The target was large ribosomal subunit protein uL23 from Phycisphaeraceae, possibly a single domain of it: MLDATQIIKRPIITEKTTWEAGSRNRYAFEIHKDATKPQVAASIAKLYGVRVESVATMNRKGEAKRNRYGTTTTPTVKRAIVQLHAEDSIDLY

The starting antibody Fv, numbered sequentially along its heavy (H:) and light (L:) chains, was: VH: QVQLQQPGAELVKPGTSMKLSCKASGYTFKSYSFHWVKQRPGQGLEWIGMIKYSNGLTKYNENFKSKATLTVDKSSSTAYMQFSSLTSEDSAVYYCVRGGPILYPPGEPFPYWGQGTTLTVSS VL: DIVLTQSPASLAVSLGQRATISCRASESVTLFGEQLLHWYQQKPGQPPKLLIFRASNLASGIPVRFSGSGSRTDFTLTINPVEADDVATYYCHQSAPDSDTFGSGTKLEIK

Co-folded model of the target and the binder:
Amino acid sequence: MLDATQIIKRPIITEKTTWEAGSRNRYAFEIHKDATKPQVAASIAKLYGVRVESVATMNRKGEAKRNRYGTTTTPTVKRAIVQLHAEDSIDLY
Amino acid sequence: QVQLQQPGAELVKPGTSMKLSCKASGYTFKSYSFHWVKQRPGQGLEWIGMIKYSNGLTKYNENFKSKATLTVDKSSSTAYMQFSSLTSEDSAVYYCVRGGPILYPPGEPFPYWGQGTTLTVSS
Amino acid sequence: DIVLTQSPASLAVSLGQRATISCRASESVTLFGEQLLHWYQQKPGQPPKLLIFRASNLASGIPVRFSGSGSRTDFTLTINPVEADDVATYYCHQSAPDSDTFGSGTKLEIK
Repeated sequence: MLDATQIIKRPIITEKTTWEAGSRNRYAFEIHKDATKPQVAASIAKLYGVRVESVATMNRKGEAKRNRYGTTTTPTVKRAIVQLHAEDSIDLY
Repeated sequence: QVQLQQPGAELVKPGTSMKLSCKASGYTFKSYSFHWVKQRPGQGLEWIGMIKYSNGLTKYNENFKSKATLTVDKSSSTAYMQFSSLTSEDSAVYYCVRGGPILYPPGEPFPYWGQGTTLTVSS
Repeated sequence: DIVLTQSPASLAVSLGQRATISCRASESVTLFGEQLLHWYQQKPGQPPKLLIFRASNLASGIPVRFSGSGSRTDFTLTINPVEADDVATYYCHQSAPDSDTFGSGTKLEIK
């Protein structure tokens, strides 16, 4: 059984995700490949003490990388977009 | 400047209920938590619990779940800790604490401390 | 709960020398690549003062002679050089999501 720190791997911090956090109360996380939407919602609620309104999950394809022997592809990354209750927020700054 | 104002001392009789206050000012963050910390004379620090200002969510140290109730009043930016049925073991300094901004992980350090309320429970 | 074991319980160090204080956690305090382990100084009659957060980051207004290191379960606070103003009790604190805990403290004295 995966605990919350195994389900939520890290926040994803970019210019776009930071804007969505401040403007839309939406937060992006890298999650375990086998994590379900309910597991993500429960884990975020536990880790940050917030009420989760919805979760969307998606897989992101790995990037091709070059080295002196050829091209490799990084692993596929599962991520979640978490919408919080309007009265709640997470400080990512 | 973040400031946490606590009354300096309270003297109460055993068996009574008591509510300690902590008024906060100078905030610049969207979300924050109030924490409470107990320190008996000559002893170390014990975390009592936390209350999230925005939604009233609480976490408690198991040793304090039956002793303390945390609340907040958003209109006055005041956190409260209410004791049930005080005993002499509750005599201590109680610090109101607020975490700093959390950039990534939950689990904040404590840069902001009140001066503490010295609670004396005496018959 | 994560138990924090500080050593030594008390420490006497000559002015100008190095003081080293250890904190060991019963399980890892790493979350999202950050060490959720912090250090405080407390002088009698005062609240604790944050020195180091997330293992190695110097808090605002704290002299550079304070430094922190470590990861996962083993952490160190270093004071170098020790000055008279450093006579105090030092606490480690872990802030992992389930609950907060403090070490038992280390008293620093000048010998």

All structures and binding effects here were computed, and experiments would be needed to confirm them.

## Step 1: L:Asp98

We began with L:Asp98 to Arg in CDR-L3, where the aspartate formed a salt bridge with target Lys46 (target residues carry no prefix). In this variant, the predicted interaction was weakened. No reliable pose emerged, but a positive charge facing a lysine was a plausible cause.

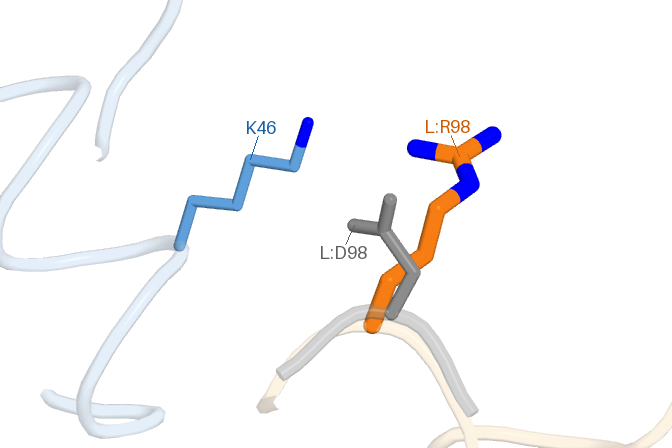
L:Asp98 to Arg near Lys46, laid onto the earlier pose, with the old side chain gray, the new one orange and target residues blue. Throughout, dashed lines are the polar contacts of just the one model drawn; some don't hold up in repeat predictions, and the text doesn't count them.

## Step 2: H:Lys52

Next came H:Lys52 to Phe in CDR-H2, replacing a hydrogen bond to the Tyr48 backbone. By the calculation, this appeared to boost binding, and the variant became the incumbent.

The ring packed against Tyr48 and Gly49, probably suiting the exposed surface beside a glycine. Elsewhere, H:Lys30 reached Glu87 and Asp88, while the L:Asp98 salt bridge was among the contacts lost.

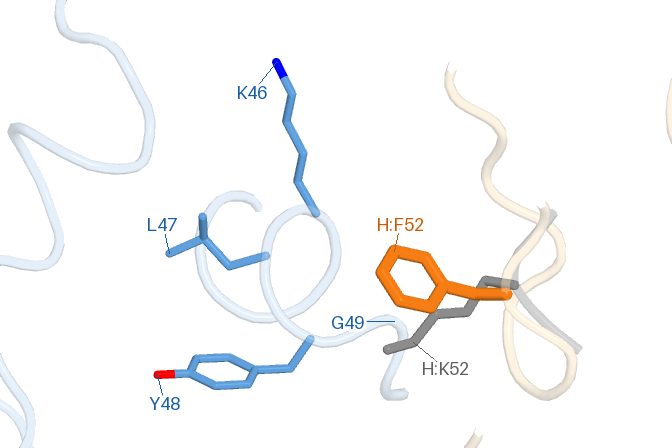
H:Lys52 to Phe beside Tyr48 and Gly49, with the old binder laid onto the new pose.

## Step 3: L:Phe32

In CDR-L1, L:Phe32 to His altered a ring that lay along Ile8, Lys9, Arg10 and Pro11. The thing to know is that it left the predicted interaction about the same, so the incumbent stayed. Histidine packed on Lys9 and hydrogen-bonded to its backbone, perhaps offsetting the lost packing.

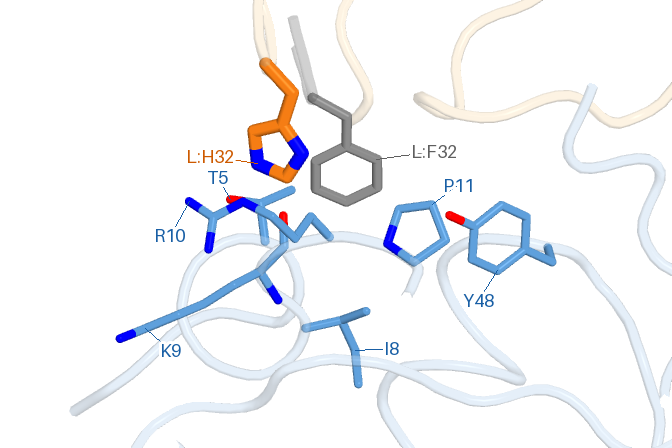
L:Phe32 to His beside Ile8, Lys9, Arg10 and Pro11.

## Step 4: H:Ser54 and H:Tyr104

This step paired H:Ser54 to Arg with H:Tyr104 to Phe. The serine, in CDR-H2, hydrogen-bonded to Arg51 and Asp88; the tyrosine, in CDR-H3, touched Pro11, Ile13, Phe29, Tyr48, Ile90 and Leu92. The model expected binding to fall, and neither was kept.

The arginine made a salt bridge with Asp88 but sat close to the like charge of Arg51. The phenylalanine lay on Lys9, Arg10 and Pro11. This step alone could not apportion the loss.

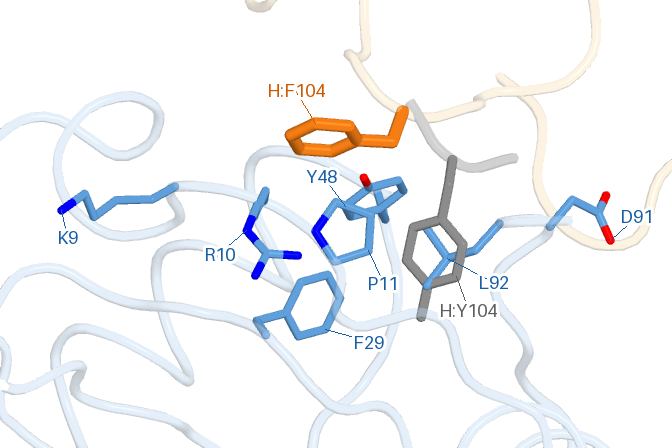
H:Tyr104 to Phe among Arg10, Pro11, Tyr48 and Leu92.

## Step 5: H:Lys59 and H:Leu103

Here H:Lys59 to Arg accompanied H:Leu103 to Ser. The CDR-H2 lysine only grazed Lys46, and the CDR-H3 leucine rested on Asp91. Against the incumbent, the pair was predicted to be stronger, and both were carried forward.

Arginine hydrogen-bonded to the backbone of Lys46 and Leu47, while serine kept the Asp91 contact. Carbonyls near a helix end welcome donors, and a polar residue may suit an aspartate, so either substitution could have helped.

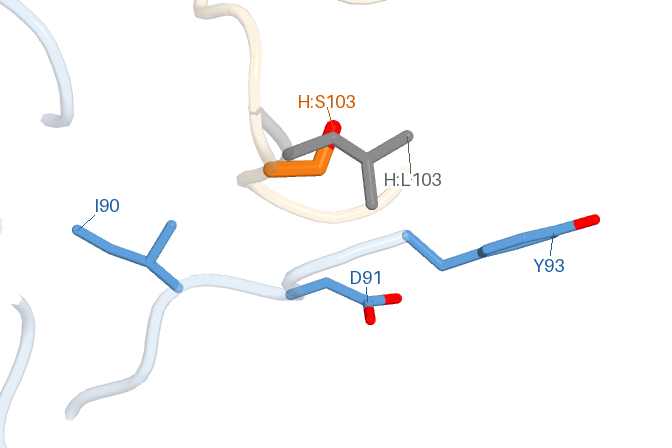
H:Leu103 to Ser beside Ile90, Asp91 and Tyr93.

## Step 6: H:Pro106

H:Pro106 to Phe replaced a CDR-H3 proline nestled against Leu47 and Tyr48. Following this substitution, the binder was predicted to bind far less tightly, and we set it aside. There was no dependable pose to inspect; the ring may have been too large, or the loop may have needed proline's rigidity.

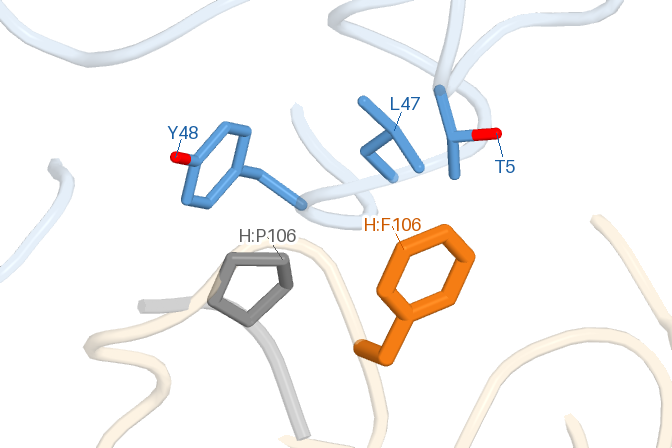
H:Pro106 to Phe near Thr5, Leu47 and Tyr48.

## Step 7: H:Phe52

H:Phe52 to Lys put the original residue in place of the ring on Tyr48 and Gly49. In this variant, the computed interaction was greatly weakened, so phenylalanine stayed.

Lysine regained its bond to the Tyr48 backbone and touched Gly49, but H:Asn55 lost contacts with Ala45 and Gly49. The ring probably helped seat the surrounding loop.

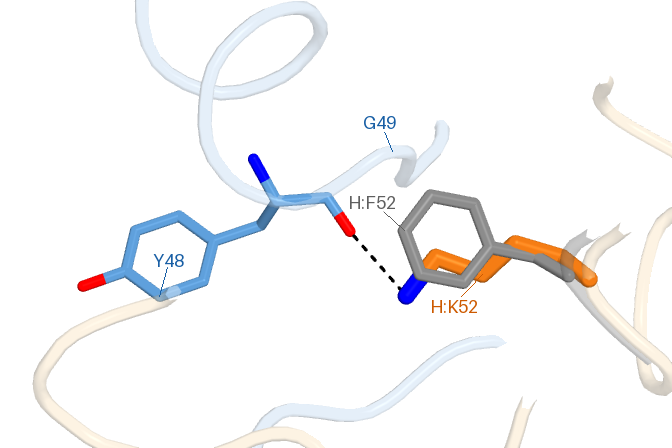
H:Phe52 to Lys at Tyr48 and Gly49, with the old binder laid onto the new pose.

## Step 8: H:Ser31

In CDR-H1, H:Ser31 to Arg changed a residue hydrogen-bonded to Asp88. In the modelling, it appeared to compromise binding and was dropped. Arginine bonded to Ser89 instead and formed no salt bridge, suggesting it was too long to exploit the nearby acid.

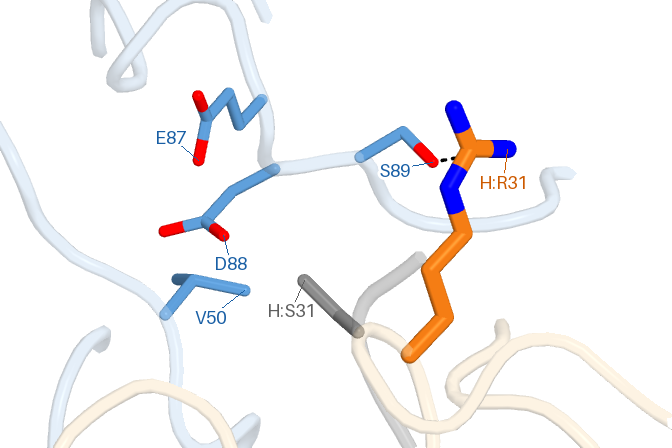
H:Ser31 to Arg near Glu87, Asp88 and Ser89.

## Step 9: H:Ser54 and H:Pro106

H:Ser54 to Glu came with H:Pro106 to Ile. The serine bonded to Arg51 and Asp88, and the proline lay against Leu47 and Tyr48. What mattered was that the pair sharply weakened the predicted interaction, leaving the incumbent in place.

The pose was too uncertain to read. Repulsion from Asp88, loss of the proline, or both could have been responsible.

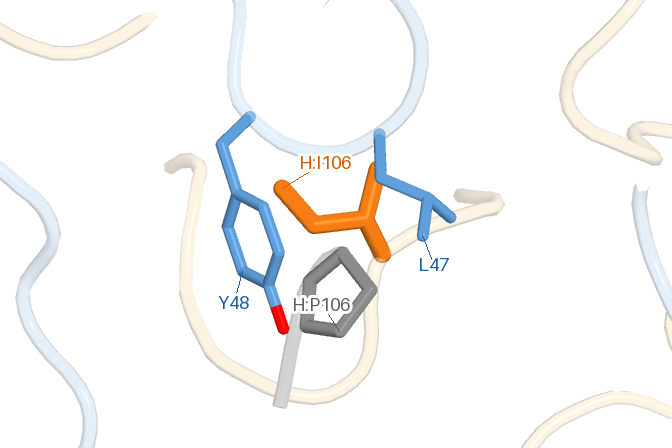
H:Pro106 to Ile beside Leu47 and Tyr48.

## Step 10: H:Asn55

H:Asn55 to Tyr exchanged a CDR-H2 residue that hydrogen-bonded to the backbone of Ala45, Gly49 and Val50. The model expected binding to fall steeply, and asparagine remained. Tyrosine merely leaned on Arg51, apparently unable to replace a compact amide fitted to the backbone where the helix gave way to a loop.

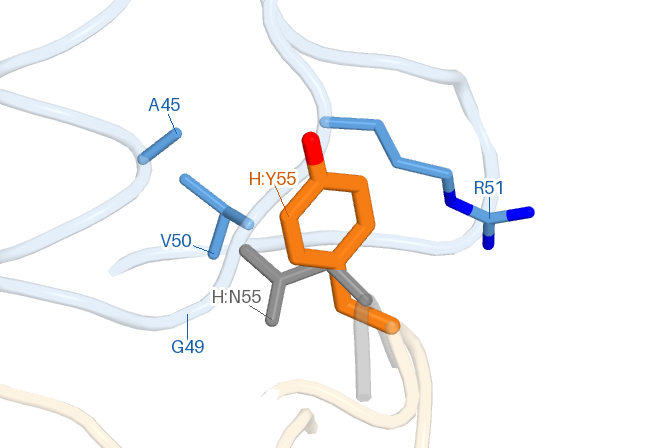
H:Asn55 to Tyr near Ala45, Gly49, Val50 and Arg51.

## Step 11: H:Tyr104

H:Tyr104 to Phe now came alone, removing the hydroxyl from the ring that touched Pro11, Tyr48, Leu92 and their neighbours. Compared with the incumbent, predicted binding was stronger, and this variant took over.

Phenylalanine packed on Arg10 and Pro11 and kept the backbone-to-backbone bond with Asp91, while L:Leu31 and L:Phe32 reached Thr5. The ring itself touched fewer residues, so its contacts did not readily explain the gain. The result cast suspicion on H:Ser54 to Arg in step 4, though the background had since changed.

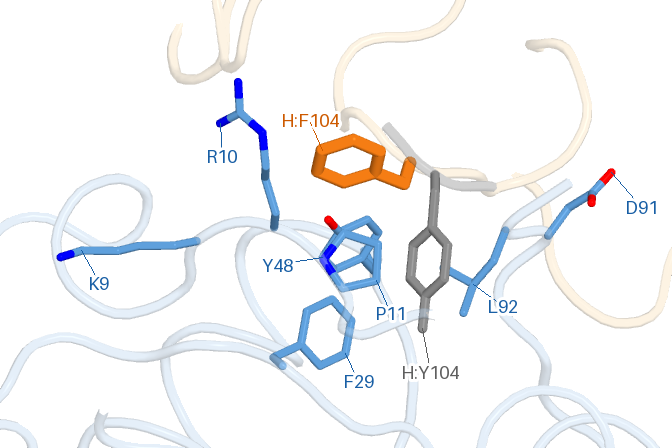
H:Tyr104 to Phe near Arg10, Pro11 and Asp91.

## Step 12: H:Ser103

H:Ser103 to Thr added a methyl group to the residue resting on Asp91. After this change, the binder was expected to bind less tightly, so serine stayed. Threonine still touched Asp91, but H:Lys30 left Asp88 and L:Phe32 left Arg10. The branch may have nudged the loop.

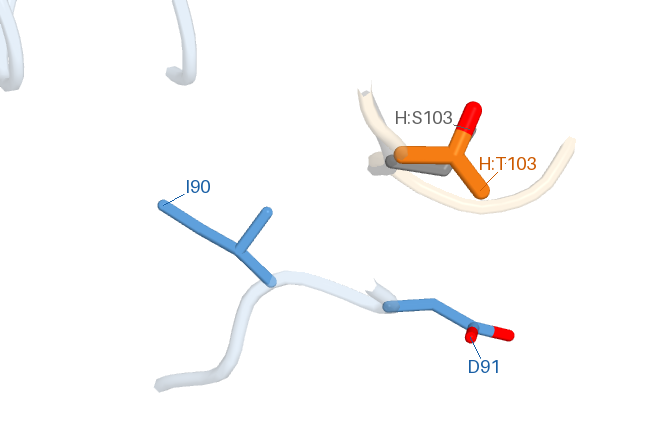
H:Ser103 to Thr beside Ile90 and Asp91.

## Step 13: H:Ser54

H:Ser54 to Trp replaced the hydroxyl bonded to Asp88. In this variant, the modelled interaction was weakened, and it was discarded. Tryptophan packed on Arg51 without that bond, and H:Lys30 lost Ala86, Glu87 and Asp88. Bulk probably held this target loop away.

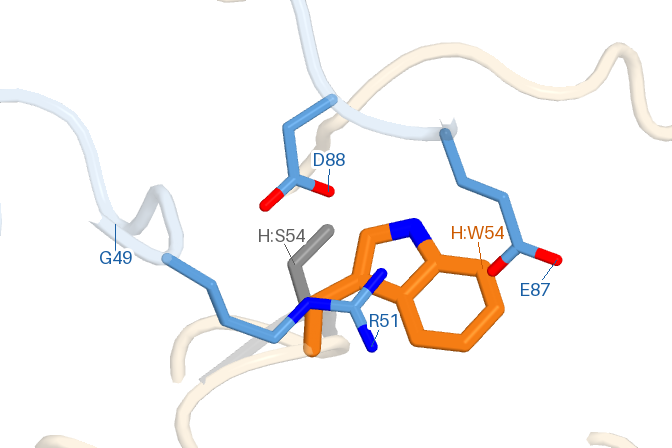
H:Ser54 to Trp near Arg51, Glu87 and Asp88.

## Step 14: L:Phe32

L:Phe32 to Tyr modified the ring now touching Thr5, Lys9 and Arg10. By the prediction, it appeared neutral, and the incumbent stood. Tyrosine kept Thr5 and Lys9 and bonded to the Ile8 backbone. As with histidine, a polar gain seemed to balance lost packing.

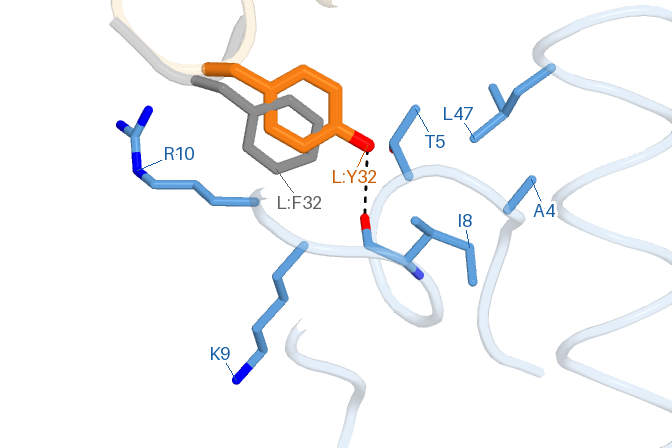
L:Phe32 to Tyr beside Thr5, Ile8, Lys9 and Arg10.

## Step 15: H:Pro111 and L:Glu34

H:Pro111 to Glu in CDR-H3 was combined with L:Glu34 to Val in CDR-L1; neither original residue touched the target consistently. The point to note is that the pair weakened the predicted interaction and was not kept. The replacements made no steady contact either, although L:Phe32 lost Arg10. Any effect was presumably indirect, perhaps through loop shape.

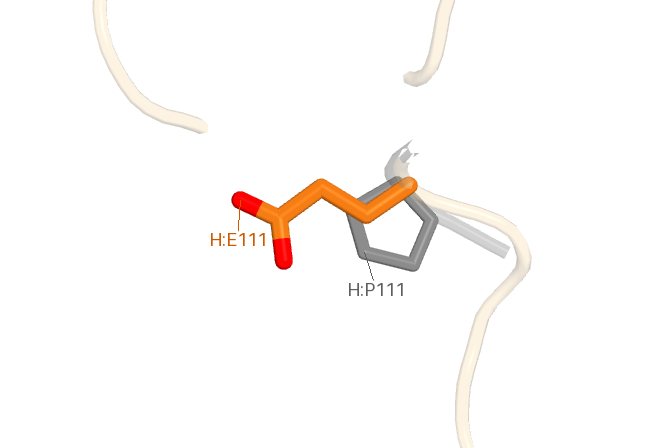
H:Pro111 to Glu, with no target residue close enough to draw.

## Step 16: H:Phe52

H:Phe52 to Asn put a small amide where the ring covered Tyr48 and Gly49. The model expected binding to drop sharply, and the incumbent held.

Asparagine bonded to the Gly49 backbone, while H:Lys30 and H:Ser31 lost contacts along Glu87 to Ser89. As with lysine, a hydrogen bond seemed a poor exchange for aromatic packing.

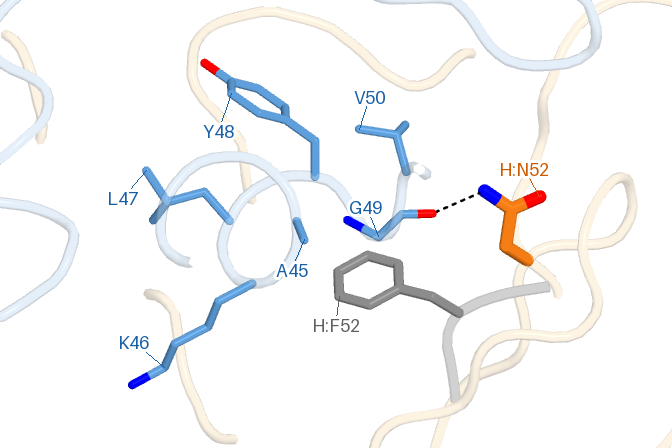
H:Phe52 to Asn near Tyr48, Gly49 and Val50.

## Step 17: L:Asp98

L:Asp98 to Glu lengthened an acid that by now only brushed Lys46. Set against the incumbent, predicted binding was equivalent, so aspartate stayed. Glutamate restored the salt bridge, which apparently added little, perhaps because water competes for exposed charges.

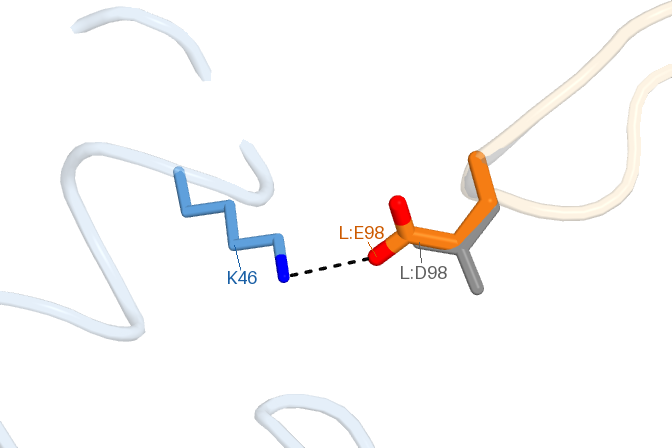
L:Asp98 to Glu beside Lys46.

## The design and its target

The best design came from step 11 and carried H:Lys52 to Phe, H:Lys59 to Arg, H:Leu103 to Ser and H:Tyr104 to Phe. It was predicted to bind far better than the start, with a confidently modelled interface.

Its sequence was: VH: QVQLQQPGAELVKPGTSMKLSCKASGYTFKSYSFHWVKQRPGQGLEWIGMIFYSNGLTRYNENFKSKATLTVDKSSSTAYMQFSSLTSEDSAVYYCVRGGPISFPPGEPFPYWGQGTTLTVSS VL: DIVLTQSPASLAVSLGQRATISCRASESVTLFGEQLLHWYQQKPGQPPKLLIFRASNLASGIPVRFSGSGSRTDFTLTINPVEADDVATYYCHQSAPDSDTFGSGTKLEIK

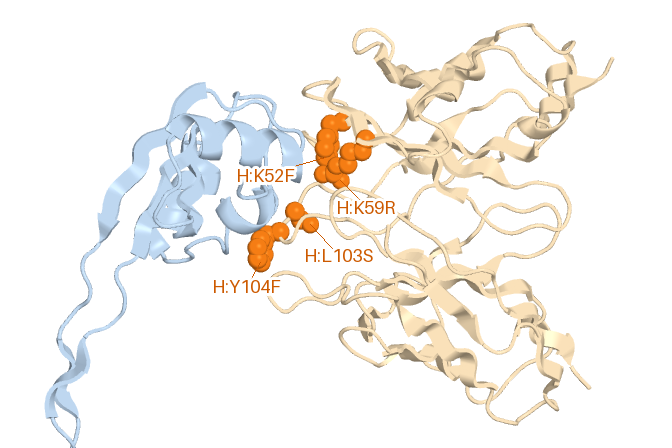
The final complex, with the target pale blue, the binder pale orange and side chains differing from the start as orange spheres.

So what did this target want? Along Ala45 to Val50, the predictions favored an aromatic ring at H:52, a compact backbone-bonding amide at H:55 and proline at H:106. Arginine at H:59 also bonded to this stretch, although its benefit was never isolated.

Along Ala86 to Asp91, they favored small serines at H:31, H:54 and H:103, with H:Lys30 lying against the loop and CDR-H3 pairing with the Asp91 backbone. Near Arg10 and Pro11, phenylalanine was preferred to tyrosine at H:104, while L:32 accepted every aromatic tried.

The predictions argued against polar replacements at H:52, extra bulk at those serines or at H:55 and H:106, and a positive charge at L:98 facing Lys46, where either acid served equally well.